User: The target is orf35 of phage Phi 11, from Staphylococcus aureus, and the binder is an antibody Fv.

Target sequence: MPEIIGIVKVDFTDLEDNRHVYMKGHVYPRKGYDPTDERIKALASVENKRNEQMIYIVNDKLTKKNLSK

Starting design: VH: QVQLQESGPGLVKPSETLSLTCTVSGGSISSIFNYWGWIRQPPGKGLEWIGSINPFGITFYNPSLKSRVTISVDTSKNQFSLKMNSMTAADTAVYYCARIKAIYSSGTTAPSILYFDYWGQGTLVTVSS VL: QSALTQPPSVSGAPGQRVAISCTGSSANIVGSGPRHWYQQLPRTAPKLLIYGNDKRPSGVPDRFSGSQSGTSASLVITGLQPEDEADYFCQSHDGRTLVIVFGTGTKVTVL

Predicted starting complex, target first:
Amino acid sequence: MPEIIGIVKVDFTDLEDNRHVYMKGHVYPRKGYDPTDERIKALASVENKRNEQMIYIVNDKLTKKNLSK
Amino acid sequence: QVQLQESGPGLVKPSETLSLTCTVSGGSISSIFNYWGWIRQPPGKGLEWIGSINPFGITFYNPSLKSRVTISVDTSKNQFSLKMNSMTAADTAVYYCARIKAIYSSGTTAPSILYFDYWGQGTLVTVSS
Amino acid sequence: QSALTQPPSVSGAPGQRVAISCTGSSANIVGSGPRHWYQQLPRTAPKLLIYGNDKRPSGVPDRFSGSQSGTSASLVITGLQPEDEADYFCQSHDGRTLVIVFGTGTKVTVL
Repeated sequence: MPEIIGIVKVDFTDLEDNRHVYMKGHVYPRKGYDPTDERIKALASVENKRNEQMIYIVNDKLTKKNLSK
Repeated sequence: QVQLQESGPGLVKPSETLSLTCTVSGGSISSIFNYWGWIRQPPGKGLEWIGSINPFGITFYNPSLKSRVTISVDTSKNQFSLKMNSMTAADTAVYYCARIKAIYSSGTTAPSILYFDYWGQGTLVTVSS
Repeated sequence: QSALTQPPSVSGAPGQRVAISCTGSSANIVGSGPRHWYQQLPRTAPKLLIYGNDKRPSGVPDRFSGSQSGTSASLVITGLQPEDEADYFCQSHDGRTLVIVFGTGTKVTVL
């Protein structure tokens, strides 16, 4: 099953991920966290409490090479 | 067979803005596993990373240069660009564009490896009064 | 001050072994990161020589090798050849901010 993976656009603290701080340029989500589709949509759009896009959605084209292990 | 080519003026007057463009061929600028960087080297001196950009336009800058540097990307033209304000004689250097390969490890969100695998030929920029 | 320090120069006779250090500070996260190495022949662009501490891209002779222990890293050239006379730079990055740092550079002279 393909996994939805985003790239962090701006630093944010994710209250739904136990206050984890996602830093710009890092991958979303971190290993071991499974966000809902609703959460992903909110972070990828301006339609959220911060009124800003926090992640860019990538297609399911991340290869095992680039995600080693 | 990725190739990078810098273009722009070789002479800039003091206090003016340097504007350079890097054209990428033989590969797409859109891959999230590639960042695109600008590096400079004053004559006879070492390499200084200026900044990087990913295909989404997320930028990273050398803290010592950040206040006067802007890097941008145009994925439709397969190009990325550098603007550096307030040029001085100390900014005279060969300017390189380069591809940066990003490798992610299990258990981290950050790239564990970032290295420059393809470089442009470089362009000399002289700041002359 | 660079976060990655290299000796300004090293030299050796043809056939000898030379080593180039690249030393980081334990106070700076860049200093603990994996090292990458570049060879710059006179009047040319740098070329990737080693990545990930010890990996050679295709076309790099096996007489070039790299290693890292803690904040110290080394590039070793065995069987030194006249064409190895060049500048060598190490490089790493800050894993949180993704800031990239080059080492101070080392000139290798073949006697």

What is the site like?

Advisor: It spans target strands carrying Ile7, Gly25, His26, Val27 and Tyr56, and loops carrying Ile4, Lys24, Lys31 and Val58. Numbering is sequential along each chain and follows no antibody scheme. All structures and binding outcomes here are predictions, unsupported by experiment.

User: Heavy-chain Phe33 rests against target Leu62 and Asn66. Where does F33K stand relative to the template, the best design so far?

Advisor: Behind it in predicted binding, with no reliable pose. A charged lysine probably replaces the ring's nonpolar packing poorly.

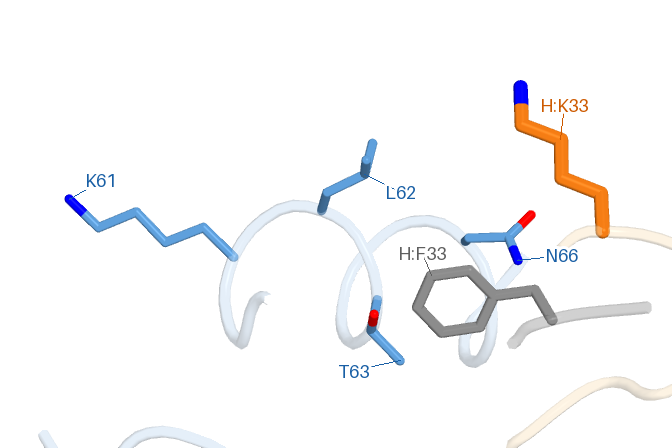
Heavy-chain F33K near target Leu62 and Asn66, with the old side chain gray, the new one orange and target residues blue. The close-ups each come from a single predicted structure, whose polar contacts are dashed; the discussion ignores those that don't recur across predictions.

User: Heavy-chain Gly107 grazes target Lys31. Is G107E neutral for binding?

Advisor: No, it is predicted to be beneficial, and joins the template. The glutamate forms a salt bridge with Lys31, so charge pairing likely explains the gain.

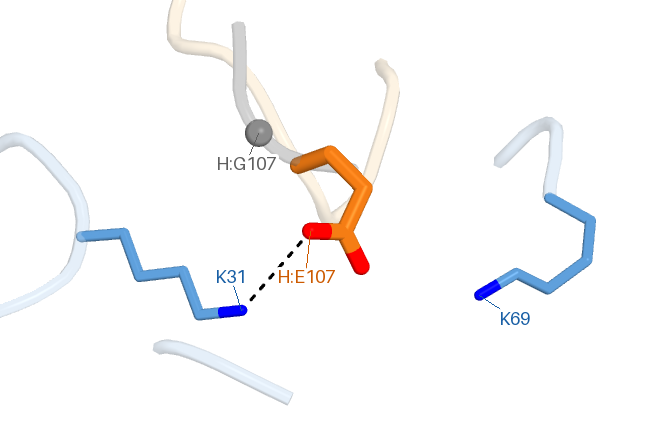
Heavy-chain G107E with target Lys31 and Lys69.

User: Heavy-chain Phe56 lies against target Tyr56 and hydrogen-bonds to it through its own backbone. Does F56S retain, exceed or fall short of the template's binding?

Advisor: It falls far short in the prediction, and cannot be placed with confidence. Serine is probably too small and polar to cover the tyrosine ring.

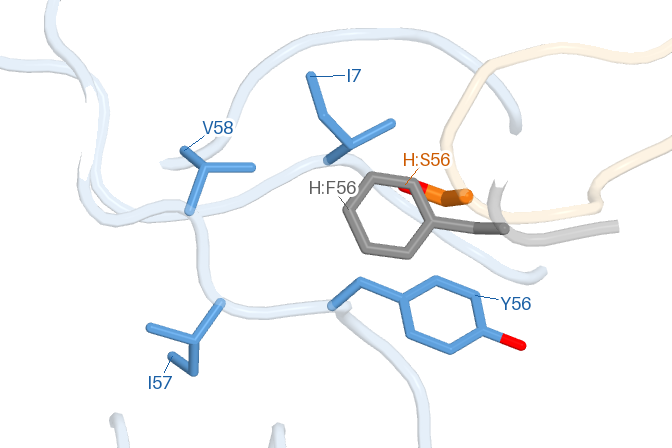
Heavy-chain F56S, overlaid on the template's pose, with target Ile7, Tyr56 and Val58.

User: Heavy-chain Ile58 contacts target Lys9, Lys24 and Tyr56, while heavy-chain Ala102 brushes target Asn66. Does I58K+A102R tighten or loosen binding?

Advisor: Predicted binding is greatly loosened, and no dependable pose emerges. A lysine beside two target lysines may be repelled, though the bulky arginine could also contribute.

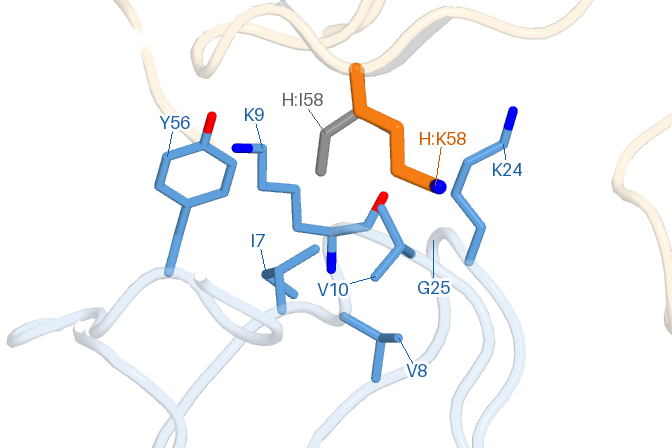
Heavy-chain I58K, overlaid on the template's pose, with target Lys9, Lys24 and Tyr56.

User: Heavy-chain Ser105 and Ser106 skim target Leu67 and Ser68, and Ser106 also grazes target Pro2 and Lys31. How would S105V+S106N change engagement?

Advisor: It weakens modelled engagement. Neither new residue holds a contact, and heavy-chain Thr109 stops packing against target His26. Larger side chains may disturb this part of CDR-H3.

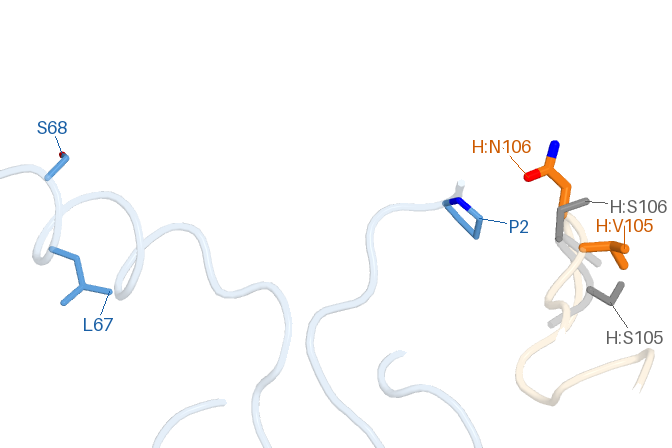
Heavy-chain S105V+S106N with target Pro2, Leu67 and Ser68.

User: Heavy-chain Tyr35 just reaches target Gly25, and heavy-chain Ile58 meets target Lys9, Lys24 and Tyr56. Where does Y35F+I58L stand?

Advisor: Ahead in predicted binding, so both substitutions carry forward. Leucine keeps the same partners, phenylalanine has no lasting contact, and heavy-chain Thr109 gains packing against target Tyr22. A subtle shift in fit may be responsible, but this design cannot separate the two substitutions.

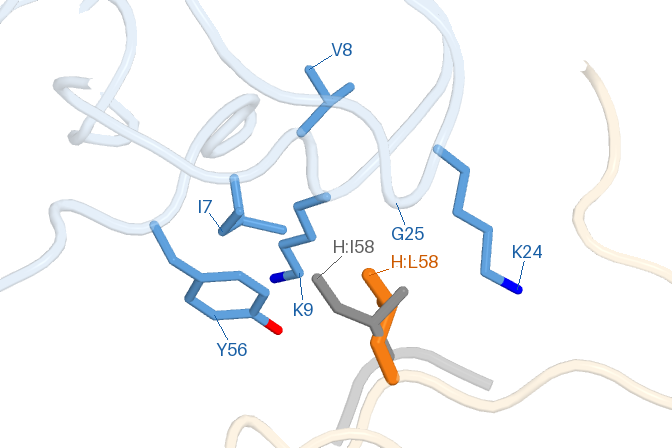
Heavy-chain I58L with target Lys9, Lys24 and Tyr56.

User: Heavy-chain Pro55 has no consistent target contact. Is P55L a neutral change?

Advisor: No, the computed effect is beneficial, and the template takes it on. Leucine makes no consistent contact either, but heavy-chain Ile32 now reaches target Ile4. The effect may be indirect, with the loss of proline letting neighboring loops settle differently.

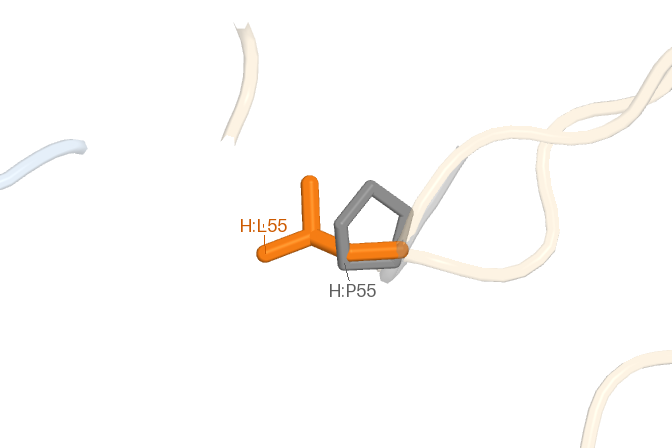
Heavy-chain P55L, with no target residue near enough to draw.

User: Heavy-chain Ile32 nestles against target Ile4, Ile7 and Val58, and heavy-chain Leu58 against target Lys9, Lys24 and Tyr56. Does I32L+L58G retain, exceed or fall short of the template's binding?

Advisor: It is predicted to fall far short, without a trustworthy pose. Glycine removes a packing side chain altogether, and leucine's different branching might also fit the hydrophobic patch poorly.

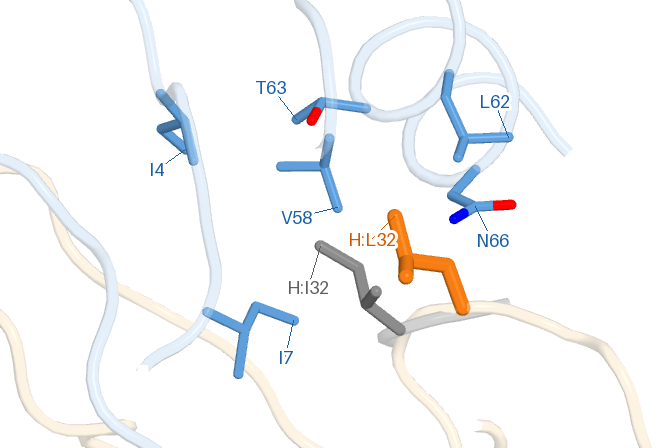
Heavy-chain I32L with target Ile4, Ile7 and Val58.

User: With heavy-chain L58I alone, at that same Lys9, Lys24 and Tyr56 surface of the target, is binding tightened or loosened?

Advisor: Seemingly neither, by prediction, so leucine stays. Isoleucine contacts Lys24 and Tyr56, while CDR-H1 gains hydrogen bonds to target Leu62, Lys64 and Asn66 without evident benefit. Either isomer seems adequate, hinting that Y35F mattered more in the earlier pair.

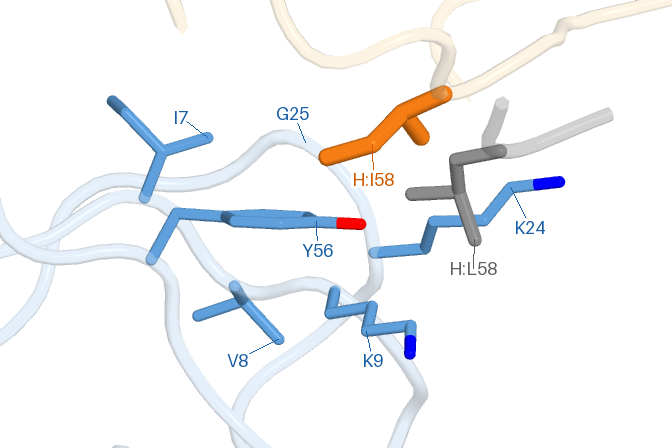
Heavy-chain L58I with target Lys9, Lys24 and Tyr56.

User: Heavy-chain Tyr104 leans on target Val27. How would Y104M change engagement?

Advisor: It is expected to weaken it. Methionine still touches Val27, but heavy-chain Ile32 loses target Ile4. A rigid ring may brace the interface better than a flexible chain.

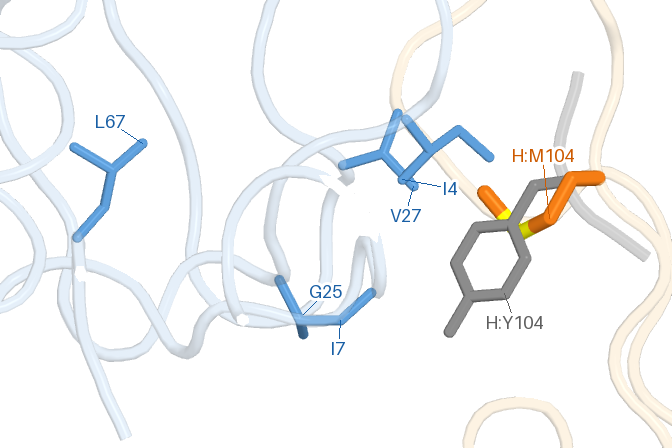
Heavy-chain Y104M with target Ile4, Ile7 and Val27.

User: Heavy-chain Phe56 now covers target Ile7, Tyr56 and Val58, while heavy-chain Ile103 has no stable contact. Where does F56L+I103S stand against the template?

Advisor: Far behind in computed binding. Leucine keeps only Tyr56, and serine finds no partner. Heavy-chain Ile32 loses target Ile4, although heavy-chain Tyr104 gains a hydrogen bond to the backbone of target Gly25. Reduced hydrophobic coverage would agree with F56S, but I103S may contribute too.

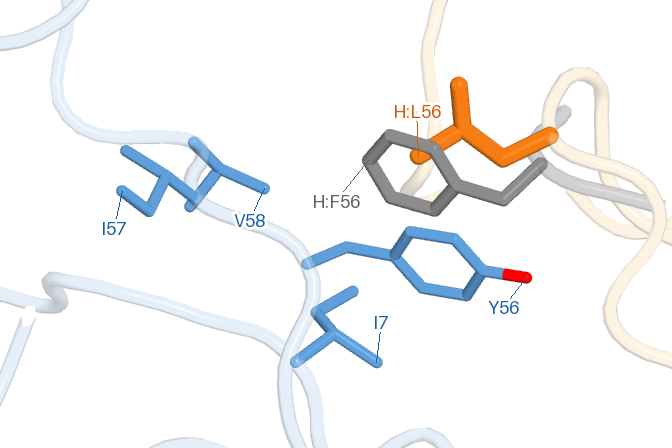
Heavy-chain F56L with target Ile7, Tyr56 and Val58.

User: Heavy-chain Phe33 contacts target Asn66. Light-chain Arg96 lies against target Met23, and its backbone hydrogen-bonds to target His26. Is F33L+R96S neutral?

Advisor: No, it is predicted to be highly detrimental. Serine keeps both of arginine's contacts, whereas leucine only grazes target Ile7. Heavy-chain Ile32 and Phe56 lose target Ile4 and Ile7 respectively, though the Tyr104 bond to target Gly25 appears again. Losing the ring may loosen the hydrophobic cluster, but the light-chain substitution cannot be cleared.

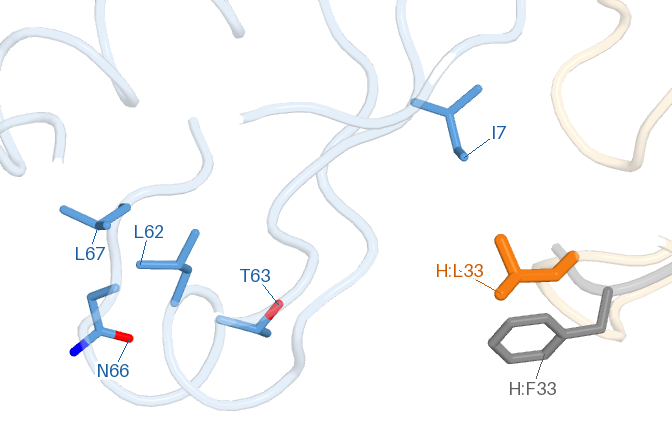
Heavy-chain F33L with target Ile7, Leu62 and Asn66.

User: Heavy-chain Leu58 touches target Lys9, Lys24 and Tyr56, and the backbone of light-chain Gly95 hydrogen-bonds to target His26. Does L58I+G95S retain, exceed or fall short of the template's binding?

Advisor: It roughly retains it in the prediction, and the template is unchanged. Both positions keep their partners, and heavy-chain Ile32 adds contacts with target Leu62 and Thr63. Serine is probably tolerated because the His26 bond needs only the binder's backbone.

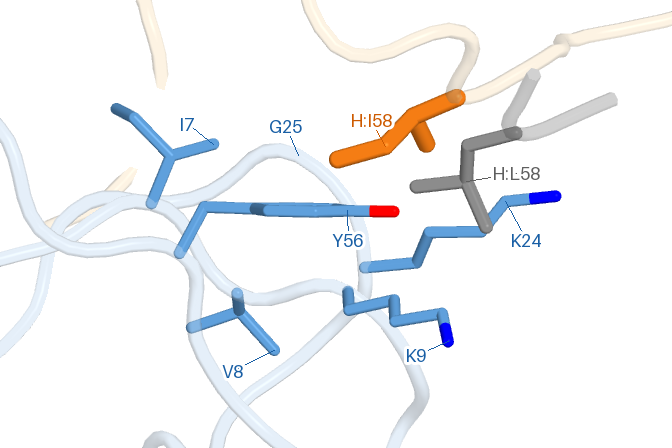
Heavy-chain L58I with target Lys9, Lys24, Gly25 and Tyr56.

User: Heavy-chain Ile103 lacks a steady partner, and its neighbor Tyr104 rests on target Val27. Does I103Y+Y104N tighten or loosen binding?

Advisor: It loosens modelled binding sharply, leaving the pose uncertain. As with Y104M, losing the ring at 104 may be costly, and a tyrosine next door apparently cannot compensate.

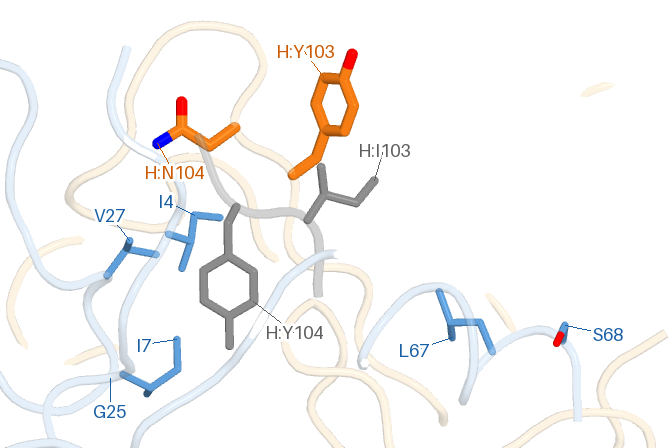
Heavy-chain I103Y+Y104N with target Ile4, Val27 and Leu67.

User: Heavy-chain Ser30 makes no regular contact. Heavy-chain Thr109 touches target His26, Val27 and Arg30, hydrogen-bonds to His26, and pairs backbones with Val27. How would S30I+T109G change engagement?

Advisor: It strengthens predicted engagement, and both substitutions are kept. Glycine retains only the backbone bond to Val27, and isoleucine brushes target Leu67. Heavy-chain Ile32 gains target Leu67, heavy-chain Phe33 gains target Ile4, and heavy-chain Ser106 pairs backbones with target Lys31. Glycine may let CDR-H3 reseat while isoleucine extends the nonpolar surface, but neither is tested alone.

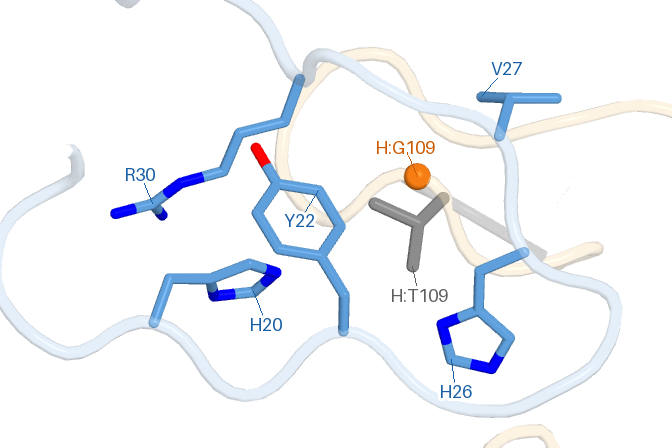
Heavy-chain T109G with target His26, Val27 and Arg30.

User: Which design is best overall?

Advisor: The one with heavy-chain S30I+Y35F+P55L+I58L+G107E+T109G. It is predicted to bind far better than the start, with a confidently modelled interface.

Final design: VH: QVQLQESGPGLVKPSETLSLTCTVSGGSIISIFNFWGWIRQPPGKGLEWIGSINLFGLTFYNPSLKSRVTISVDTSKNQFSLKMNSMTAADTAVYYCARIKAIYSSETGAPSILYFDYWGQGTLVTVSS VL: QSALTQPPSVSGAPGQRVAISCTGSSANIVGSGPRHWYQQLPRTAPKLLIYGNDKRPSGVPDRFSGSQSGTSASLVITGLQPEDEADYFCQSHDGRTLVIVFGTGTKVTVL

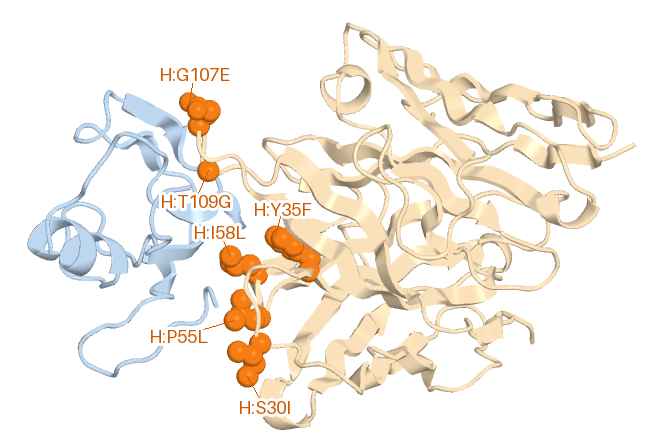
The final complex, with the target pale blue, the binder pale orange and side chains that differ from the start as orange spheres.

User: What does this target want from a binder?

Advisor: The predictions favor a hydrophobic heavy-chain cluster of Ile32, Phe33, Leu55 and Phe56 over target Ile4, Ile7, Tyr56, Val58 and Leu67. On the same chain they favor leucine or isoleucine at 58, tyrosine at 104 against target Val27, and glutamate at 107 opposite target Lys31.

Backbone hydrogen bonds complete the modelled interface, from heavy-chain 59, 106 and 109 to target Lys24, Lys31 and Val27, and from light-chain 95 and 96 to target His26. Glycine can suffice for such a role, as at heavy-chain 109.

The predictions argue against removing the heavy-chain rings at 33, 56 or 104. Less certainly, since those substitutions come in pairs, they also disfavor lysine or glycine at heavy-chain 58 and enlarging the serines at 105 and 106.